# Substitutions in a minibinder against a STAS/SEC14 domain-containing protein

The target is a STAS/SEC14 domain-containing protein from Hymenobacteraceae.

Target sequence: MRTELINAFGNVYLTITLDQENRWIHAQWQGYSTEDSIKTGIEAYTQLLEQGDFHSILVDTRLIIGSWNHSLDWILEEWAPQAARAGLQYYAMVVQPETFAEASADAFYEQVRYFKAKVFDDIEAAENWLMRRSNWLQSRSFKFA

Starting binder sequence: DDEVFERLKELAYELFSEIVKELEKKHGKELKAGPEIIIEEIGENEYLLSWHPEPLDEEAEKVLIEEGLFGKKYRDIYDKNLKLLKELKAN

Folding the sequences together gives this model.
Amino acid sequence: MRTELINAFGNVYLTITLDQENRWIHAQWQGYSTEDSIKTGIEAYTQLLEQGDFHSILVDTRLIIGSWNHSLDWILEEWAPQAARAGLQYYAMVVQPETFAEASADAFYEQVRYFKAKVFDDIEAAENWLMRRSNWLQSRSFKFA
Amino acid sequence: DDEVFERLKELAYELFSEIVKELEKKHGKELKAGPEIIIEEIGENEYLLSWHPEPLDEEAEKVLIEEGLFGKKYRDIYDKNLKLLKELKAN
């Protein structure tokens, strides 16, 4: 299942896909982001995470233009504890090196609490990290009880 | 499907454009605004189209506020052929 968010300029800025096989949410950001668009997009995939009982998210930020520092306080202080209560345990972020968006991701990684996060410059590495966590979660969580 | 998403985006622009045309006629000037759109596949043959007018400058914001349209959300469920299945209440 897929969700697309389009800004007032006509550009898709977030695409959300549920990966049922690997049991993670895939969130691909692109273009310019505002505080409002980041909040709207993050709230959308948090609802999907809770509704689908997902515990892992792959956040691809390689196509983001500019810094998202303006949203860090909200993400770290308001959103992160909500996400953990909704079931988030593993958060993989993919970045494009040497960009303003990477600097925002580094600041997020240094400060994030409430769930396990890791930053990658290679999407296959991020997927492998989540697969190990996703498989472990399924074997421990209780699908059997 | 990608084609259904593109068609729903086009539908949102058509619905938005009808509103803008009426407002431009009433106010006698161009209205710089666009729709912010969310398209969700919520079932095998069910798509939730959500959108609202978003001003692109202060003049458009003033007009939308005057007309009671600022932040007004439209939420409707369509099938893959863009048949309206259900209108949800606006906020």
């Amino acid at each position: 299942m897929r969700t697309e968010l389009i800004n007032a300029f006509g550009n898709v800025y977030l695409t959300i896909t549920l990966d049922q096989e690997n049991r993670w949410i895939h969130a691909q950001w692109q273009g310019y982001s505002t505080e409002d668009s980041i909040k709207t997009g993050i709230e959308a995939y948090t609802q999907l995470l809770e509704q689908g009982d997902f515990h892992s998210i792959l956040v691809d930020t390689r196509l983001i233009i500019g810094s998202w520092n303006h949203s860090l306080d909200w993400i770290l202080e308001e959103w992160a504890p909500q996400a953990a209560r909704a079931g988030l345990q593993y958060y993989a972020m993919v970045v494009q090196p040497e960009t303003f968006a990477e600097a925002s991701a580094d600041a997020f990684y240094e400060q994030v609490r409430y769930f396990k996060a890791k930053v990658f410059d290679d999407i296959e590495a991020a997927e492998n990290w989540l697969m190990r966590r996703s498989n472990w979660l399924q074997s421990r969580s209780f699908k059997f009880a | 499907d990608d084609e259904v998403f593109e068609r729903l985006k086009e539908l949102a622009y058509e619905l938005f454009s009808e509103i803008v045309k009426e407002l431009e006629k009433k106010h006698g000037k161009e209205l710089k605004a666009g729709p912010e759109i969310i398209i969700e596949e919520i079932g095998e043959n069910e798509y939730l189209l959500s959108w609202h007018p978003e001003p692109l400058d202060e003049e458009a914001e003033k007009v939308l506020i005057e007309e009671g349209l600022f932040g007004k959300k439209y939420r409707d469920i369509y099938d893959k052929n863009l048949k309206l299945l259900k209108e949800l209440k606006a906020n």

All structures and binding effects here come from computer modelling and are not measurements.

## The binder's first strand and first helix

Binding-wise, the P35F/E40D/E41D variant is predicted to be severely impaired relative to the starting design. All three positions lie on the binder's first strand. Originally, P35 grazes target I6, N7 and A8, E40 rests against target T3, and E41 touches target M1 while forming a backbone hydrogen bond with target R2. Aspartate keeps the charge of glutamate but is shorter and less suited to a strand. The variant has no reliable pose, however, so the cause is uncertain.

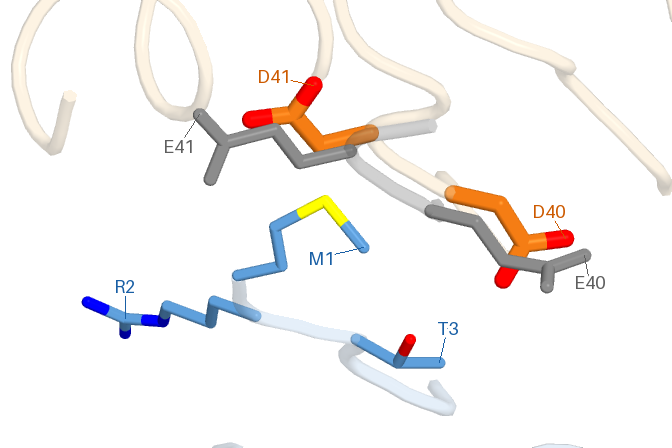
E40D and E41D laid onto the earlier pose near target M1, R2 and T3, with old side chains gray, new ones orange and target residues blue. Throughout, dashed lines are the polar contacts of just the one model drawn; the text follows the consensus of the predictions, so the two can differ.

For the F5M/I37V variant, predicted affinity declines sharply. F5, in the binder's first helix, lies across target R2, T3 and E4, whereas methionine reaches only R2 and E4. Binder V37 keeps both the backbone hydrogen bond and the packing with target I6. Losing an aromatic face and a methyl group may loosen the fit, but the contacts change too little to explain so large a decline.

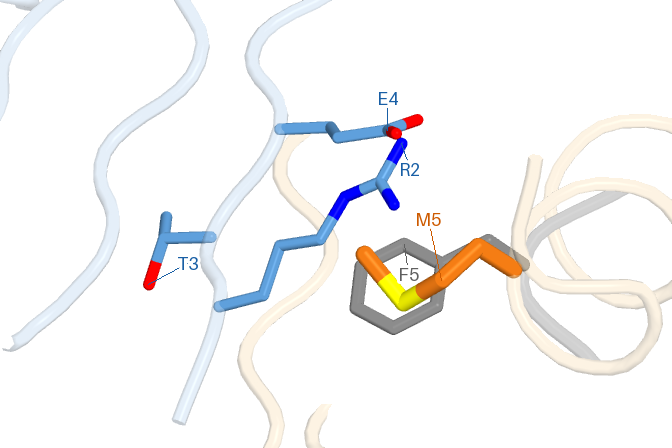
F5M beside target R2, T3 and E4.

Under the P35R/I39A variant, interaction with the target is expected to be strongly disfavoured, and no dependable pose emerges. In the starting design, binder I39 pairs its backbone with target E4 and packs against target I6. Alanine removes most of that nonpolar side chain, while arginine puts a long, charged group where the compact P35 makes only light contact. Either could be responsible.

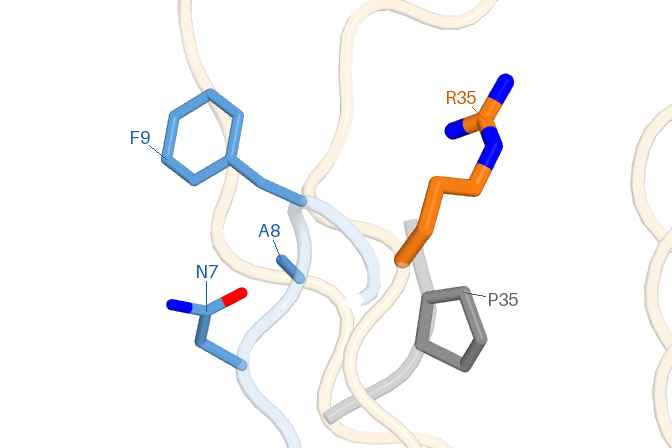
P35R laid onto the earlier pose near target N7, A8 and F9.

Binding-wise, the I39K variant is predicted to be greatly impaired, again without a credible pose. Here a single substitution accounts for the result. Lysine could in principle make the same backbone hydrogen bond to target E4, so the likely cause is the loss of a branched, nonpolar side chain that favours a strand and fits against target I6.

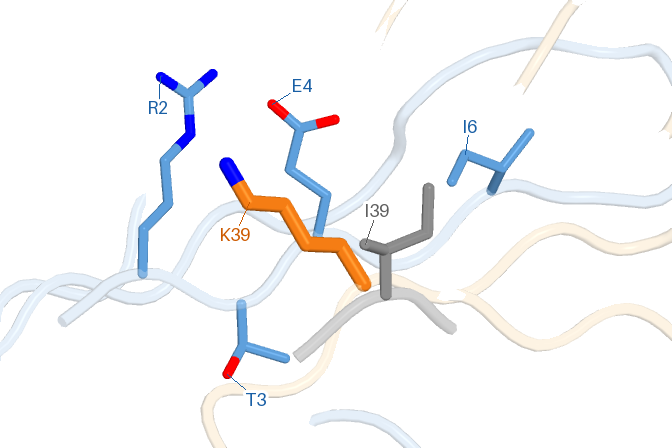
I39K laid onto the earlier pose near target R2, T3, E4 and I6.

For the K9Q/I38M variant, predicted affinity improves, and it replaces the starting design as the running best. In the binder's helix, Q9 keeps lysine's contact with target I6 and its hydrogen bond to the backbone of target G10, though it no longer packs against G10. On the strand, I38 touches only target L5, while the longer, flexible methionine covers T3 as well. Binder E41 also gains a hydrogen bond to the backbone of target R2. Broader packing is a plausible benefit, but neither substitution is tested alone.

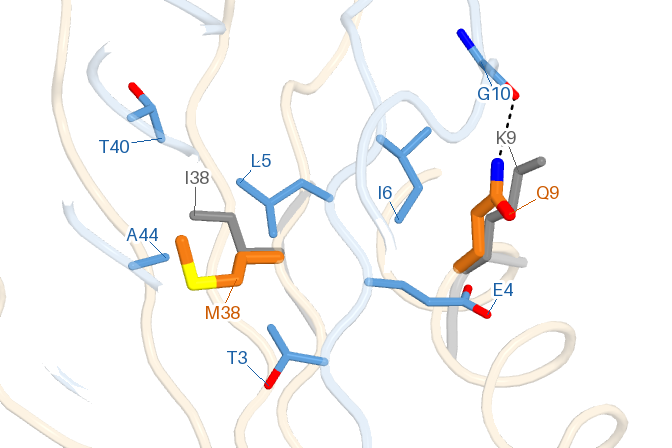
I38M and K9Q with target residues including T3, L5, I6 and G10.

## The margins of the strand pairing

Under the D2I/P35M variant, interaction with the target is predicted to be heavily disfavoured. Binder D2, at the start of the helix, forms a salt bridge with target R2, although it also sits near the like charge of target E4. Isoleucine cannot make that bridge, and methionine removes the backbone constraint of P35 near target N7 and A8. Without a trustworthy pose, the effects cannot be separated.

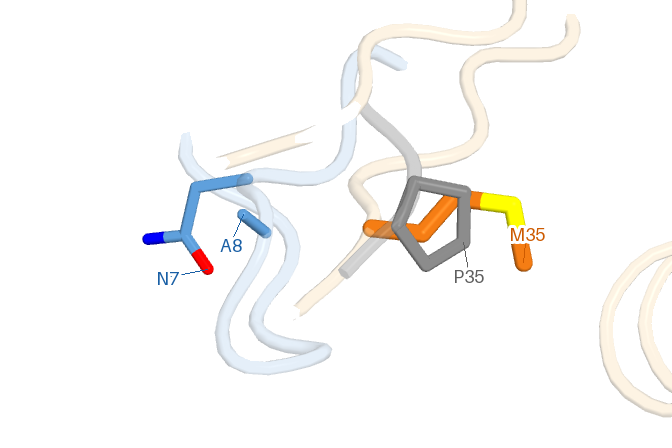
P35M laid onto the earlier pose near target N7 and A8.

Binding-wise, the E54A variant is modelled as improved, and it becomes the running best. E54, on the binder's second strand, packs against target A8, which alanine only brushes. Binder E41 also loses its contact with target M1, so added packing does not explain the gain. One inference is that a carboxylate is costly to shield from water beside the nonpolar A8, and that removing it is worth the lost contact.

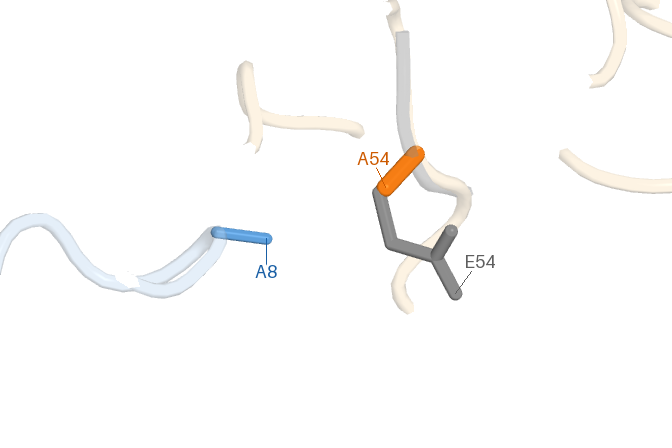
E54A beside target A8.

For the D2W/F5E/E41R variant, computed affinity falls steeply. Binder W2 gives up the salt bridge and scarcely reaches target R2. Binder E5 makes its own bridge to R2, but it sacrifices phenylalanine's packing and brings negative charge close to target E4. Binder R41 keeps the backbone bond to R2, while I39 loses contact with target I6. A replacement salt bridge evidently does not compensate for these combined changes.

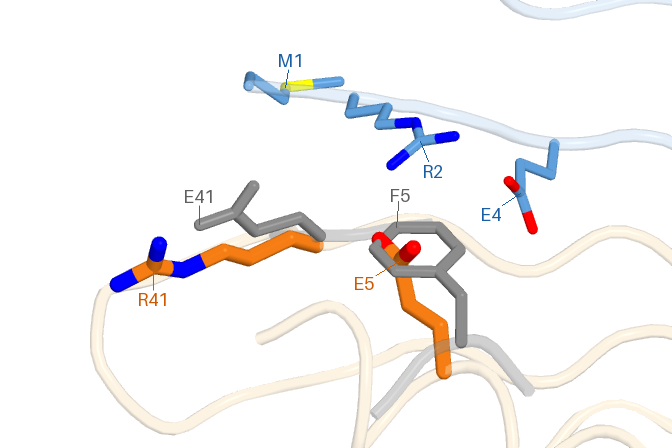
F5E and E41R near target M1, R2 and E4.

## The helix face and the strand opposite target R2 to I6

Under the F5V/I37T/E40Q variant, interaction with the target is expected to be strongly disfavoured, and the model finds no convincing pose. Valine is much smaller than the ring that covers target R2 and E4. Threonine keeps the branching of I37 but places a hydroxyl in a nonpolar contact with target I6. Glutamine neutralises position 40, next to target T3, with little change in shape, which makes it the mildest of the three substitutions.

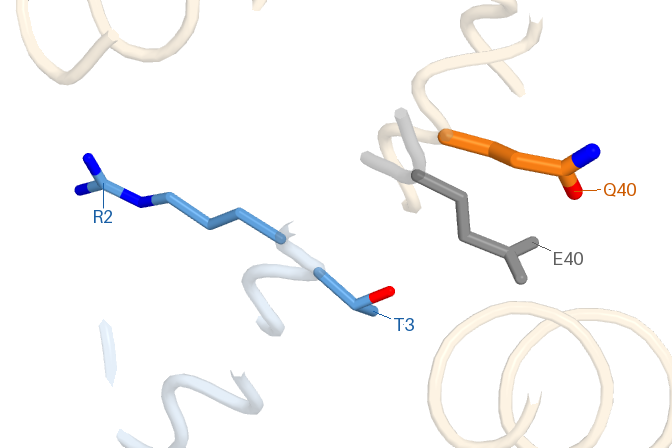
E40Q laid onto the earlier pose near target R2 and T3.

Binding-wise, the E6R/Y13E/E40Q variant is predicted to be improved, and all three substitutions enter the running best. Binder E6 has no stable target contact, but arginine reaches from the helix to form a salt bridge with target E4, despite the nearby positive charge of target R2. Binder E13 loses tyrosine's hydrogen bond to the backbone of target G10. Q40 still rests on target T3, binder E41 regains target M1, and binder D2 again lies near the like charge of E4.

The new bridge is an attractive explanation, though it is not isolated. The presence of E40Q here also suggests that the preceding decline arises mainly from F5V, I37T or both.

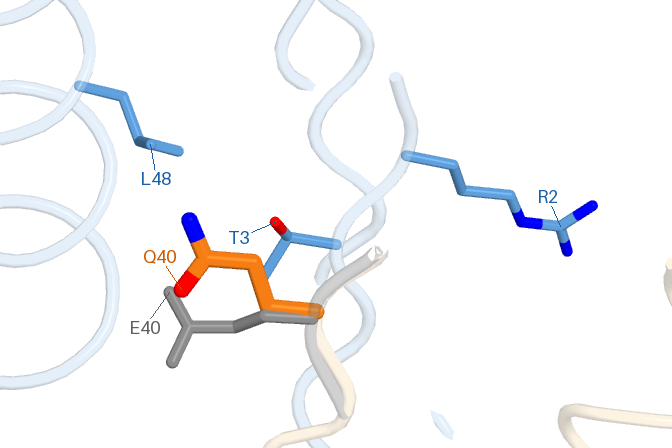
E40Q near target R2, T3 and L48.

For the R6D/I42H variant, predicted affinity drops markedly and the pose shifts. Aspartate removes the salt bridge to target E4 and, like the original glutamate, makes no lasting target contact. On the strand, histidine loses the faint contact of I42 with target M1. The result fits a preference for positive charge at binder position 6, although I42H may contribute.

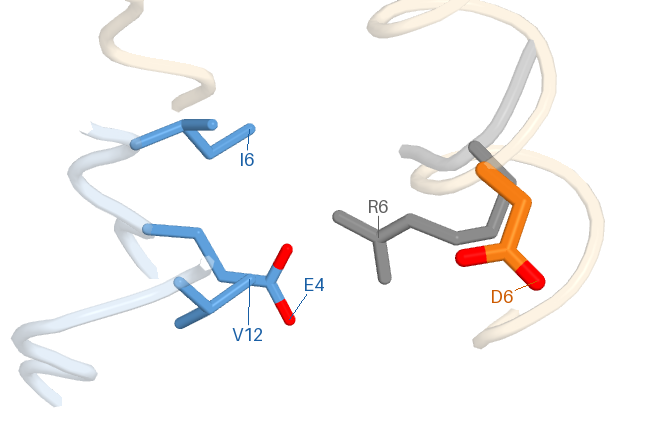
R6D near target E4, I6 and V12.

Under the F5W/P35K variant, interaction with the target is computed to be strongly disfavoured. Tryptophan still packs against target R2 and E4, and lysine skims target N7 and A8 but no longer I6. In a binder loop, L56 loses its contact with target A8, while binder D2 is no longer close to target E4. These modest changes leave the size of the decline unexplained.

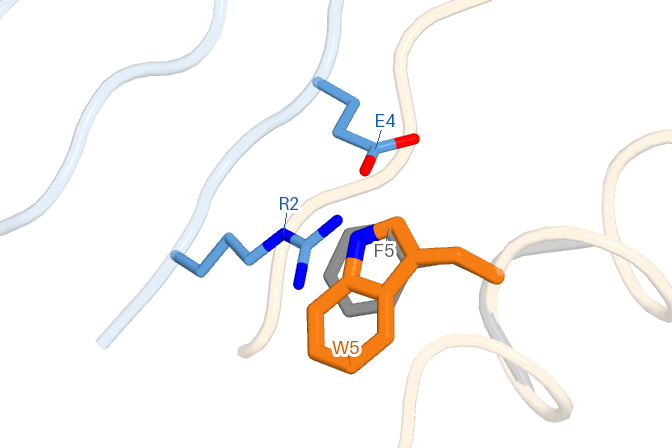
F5W beside target R2 and E4.

## The strand and helix along target R2 to G10

Binding-wise, the F5S/E36D variant is predicted to be badly impaired, with no reliable pose. Serine removes the ring over target R2 and E4. Binder E36 packs against target N7 and A8 and lies near the negative charge of target D36. Shortening it to aspartate retains the like charge and may sacrifice the packing.

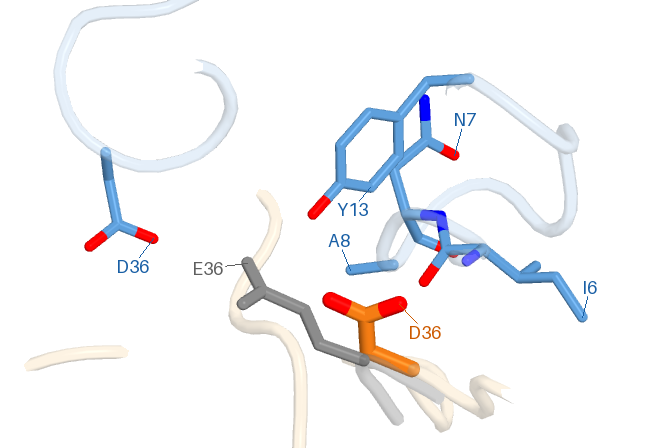
E36D laid onto the earlier pose near target N7, A8 and D36.

For the M38H/I39E/Q40D variant, expected affinity declines steeply, and the complex cannot be modelled with confidence. In the running best, these residues form the middle of the pairing: M38 covers target T3 and L5, I39 bonds to the backbone of target E4, and Q40 touches T3. The replacements make this stretch polar and acidic opposite a target strand that already carries E4. As with alanine and lysine at position 39, losing the isoleucine may destabilise the pairing.

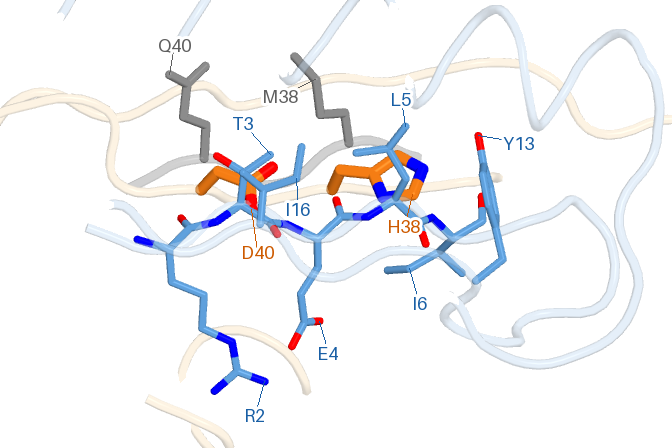
Q40D and M38H laid onto the earlier pose near target T3, E4 and L5.

Under the F5H/Q9R variant, interaction with the target is predicted to be disfavoured, though less severely than under the other unfavourable variants. Histidine preserves packing on target R2 and E4 and adds a hydrogen bond to E4. Binder R9 still touches target I6 but lacks the bond to the backbone of G10. Binder R6 loses its salt bridge to E4, and the like-charge approaches of binder D2 and R6 also disappear. The lost bonds may outweigh the new one and the eased repulsion.

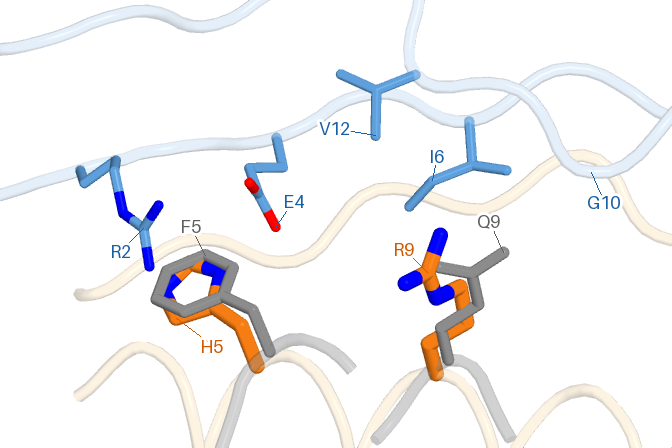
F5H and Q9R near target R2, E4, I6 and G10.

Binding-wise, the G34E/I37D variant is modelled as severely impaired and yields no dependable pose. Binder G34 only just meets target A8 and may leave little room for a side chain. I37 both pairs with the backbone of target I6 and packs against that residue. A short, charged aspartate is a poor match for either role, though G34E may share the blame.

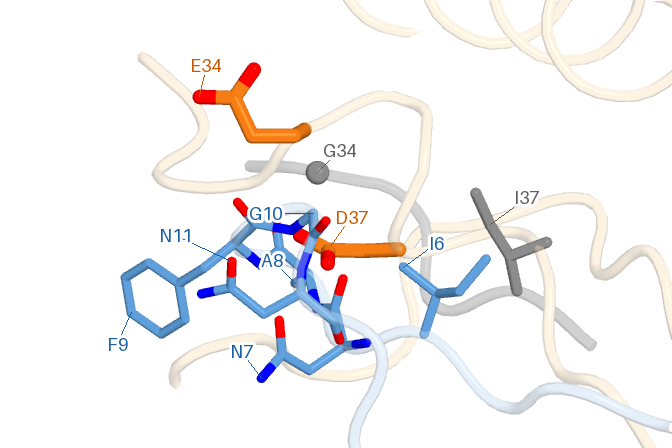
I37D and G34E laid onto the earlier pose near target I6, N7, A8 and F9.

## The complete interface

The overall best design carries E6R/K9Q/Y13E/I38M/E40Q/E54A. It is predicted to bind far better than the starting design, and its interface is modelled with confidence.

Final binder sequence: DDEVFRRLQELAEELFSEIVKELEKKHGKELKAGPEIMIQEIGENEYLLSWHPAPLDEEAEKVLIEEGLFGKKYRDIYDKNLKLLKELKAN

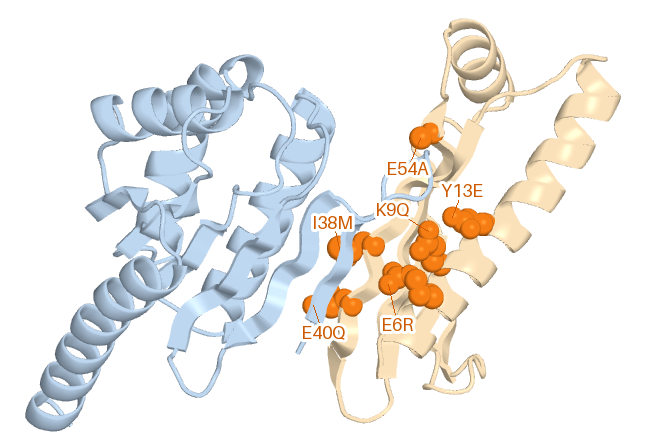
The final complex, with the target pale blue, the binder pale orange and the side chains that differ from the start shown as orange spheres.

The predictions favour a binder that pairs a strand with the target's N-terminal strand, joining binder I37, I39 and E41 to target I6, E4 and R2 through backbone hydrogen bonds. They favour isoleucine at 37 and 39, with the clearest evidence at 39, and accept methionine at 38 over target T3 and L5 and glutamine at 40. Near the target's loop, binder E36 packs on N7 and A8, L56 covers A8 and F9, and alanine is preferred to glutamate at 54.

On the helix, the favoured arrangement has phenylalanine at 5 over target R2 and E4, an acid at 2 for R2, a base at 6 for E4, and a hydrogen bond donor at 9 for the backbone of G10. The predictions argue against charge at 37 or 39, against aspartate along the pairing strand, and against replacing F5 or P35. Apart from I39K and E54A, these preferences rest on combined substitutions and remain tentative for any one position.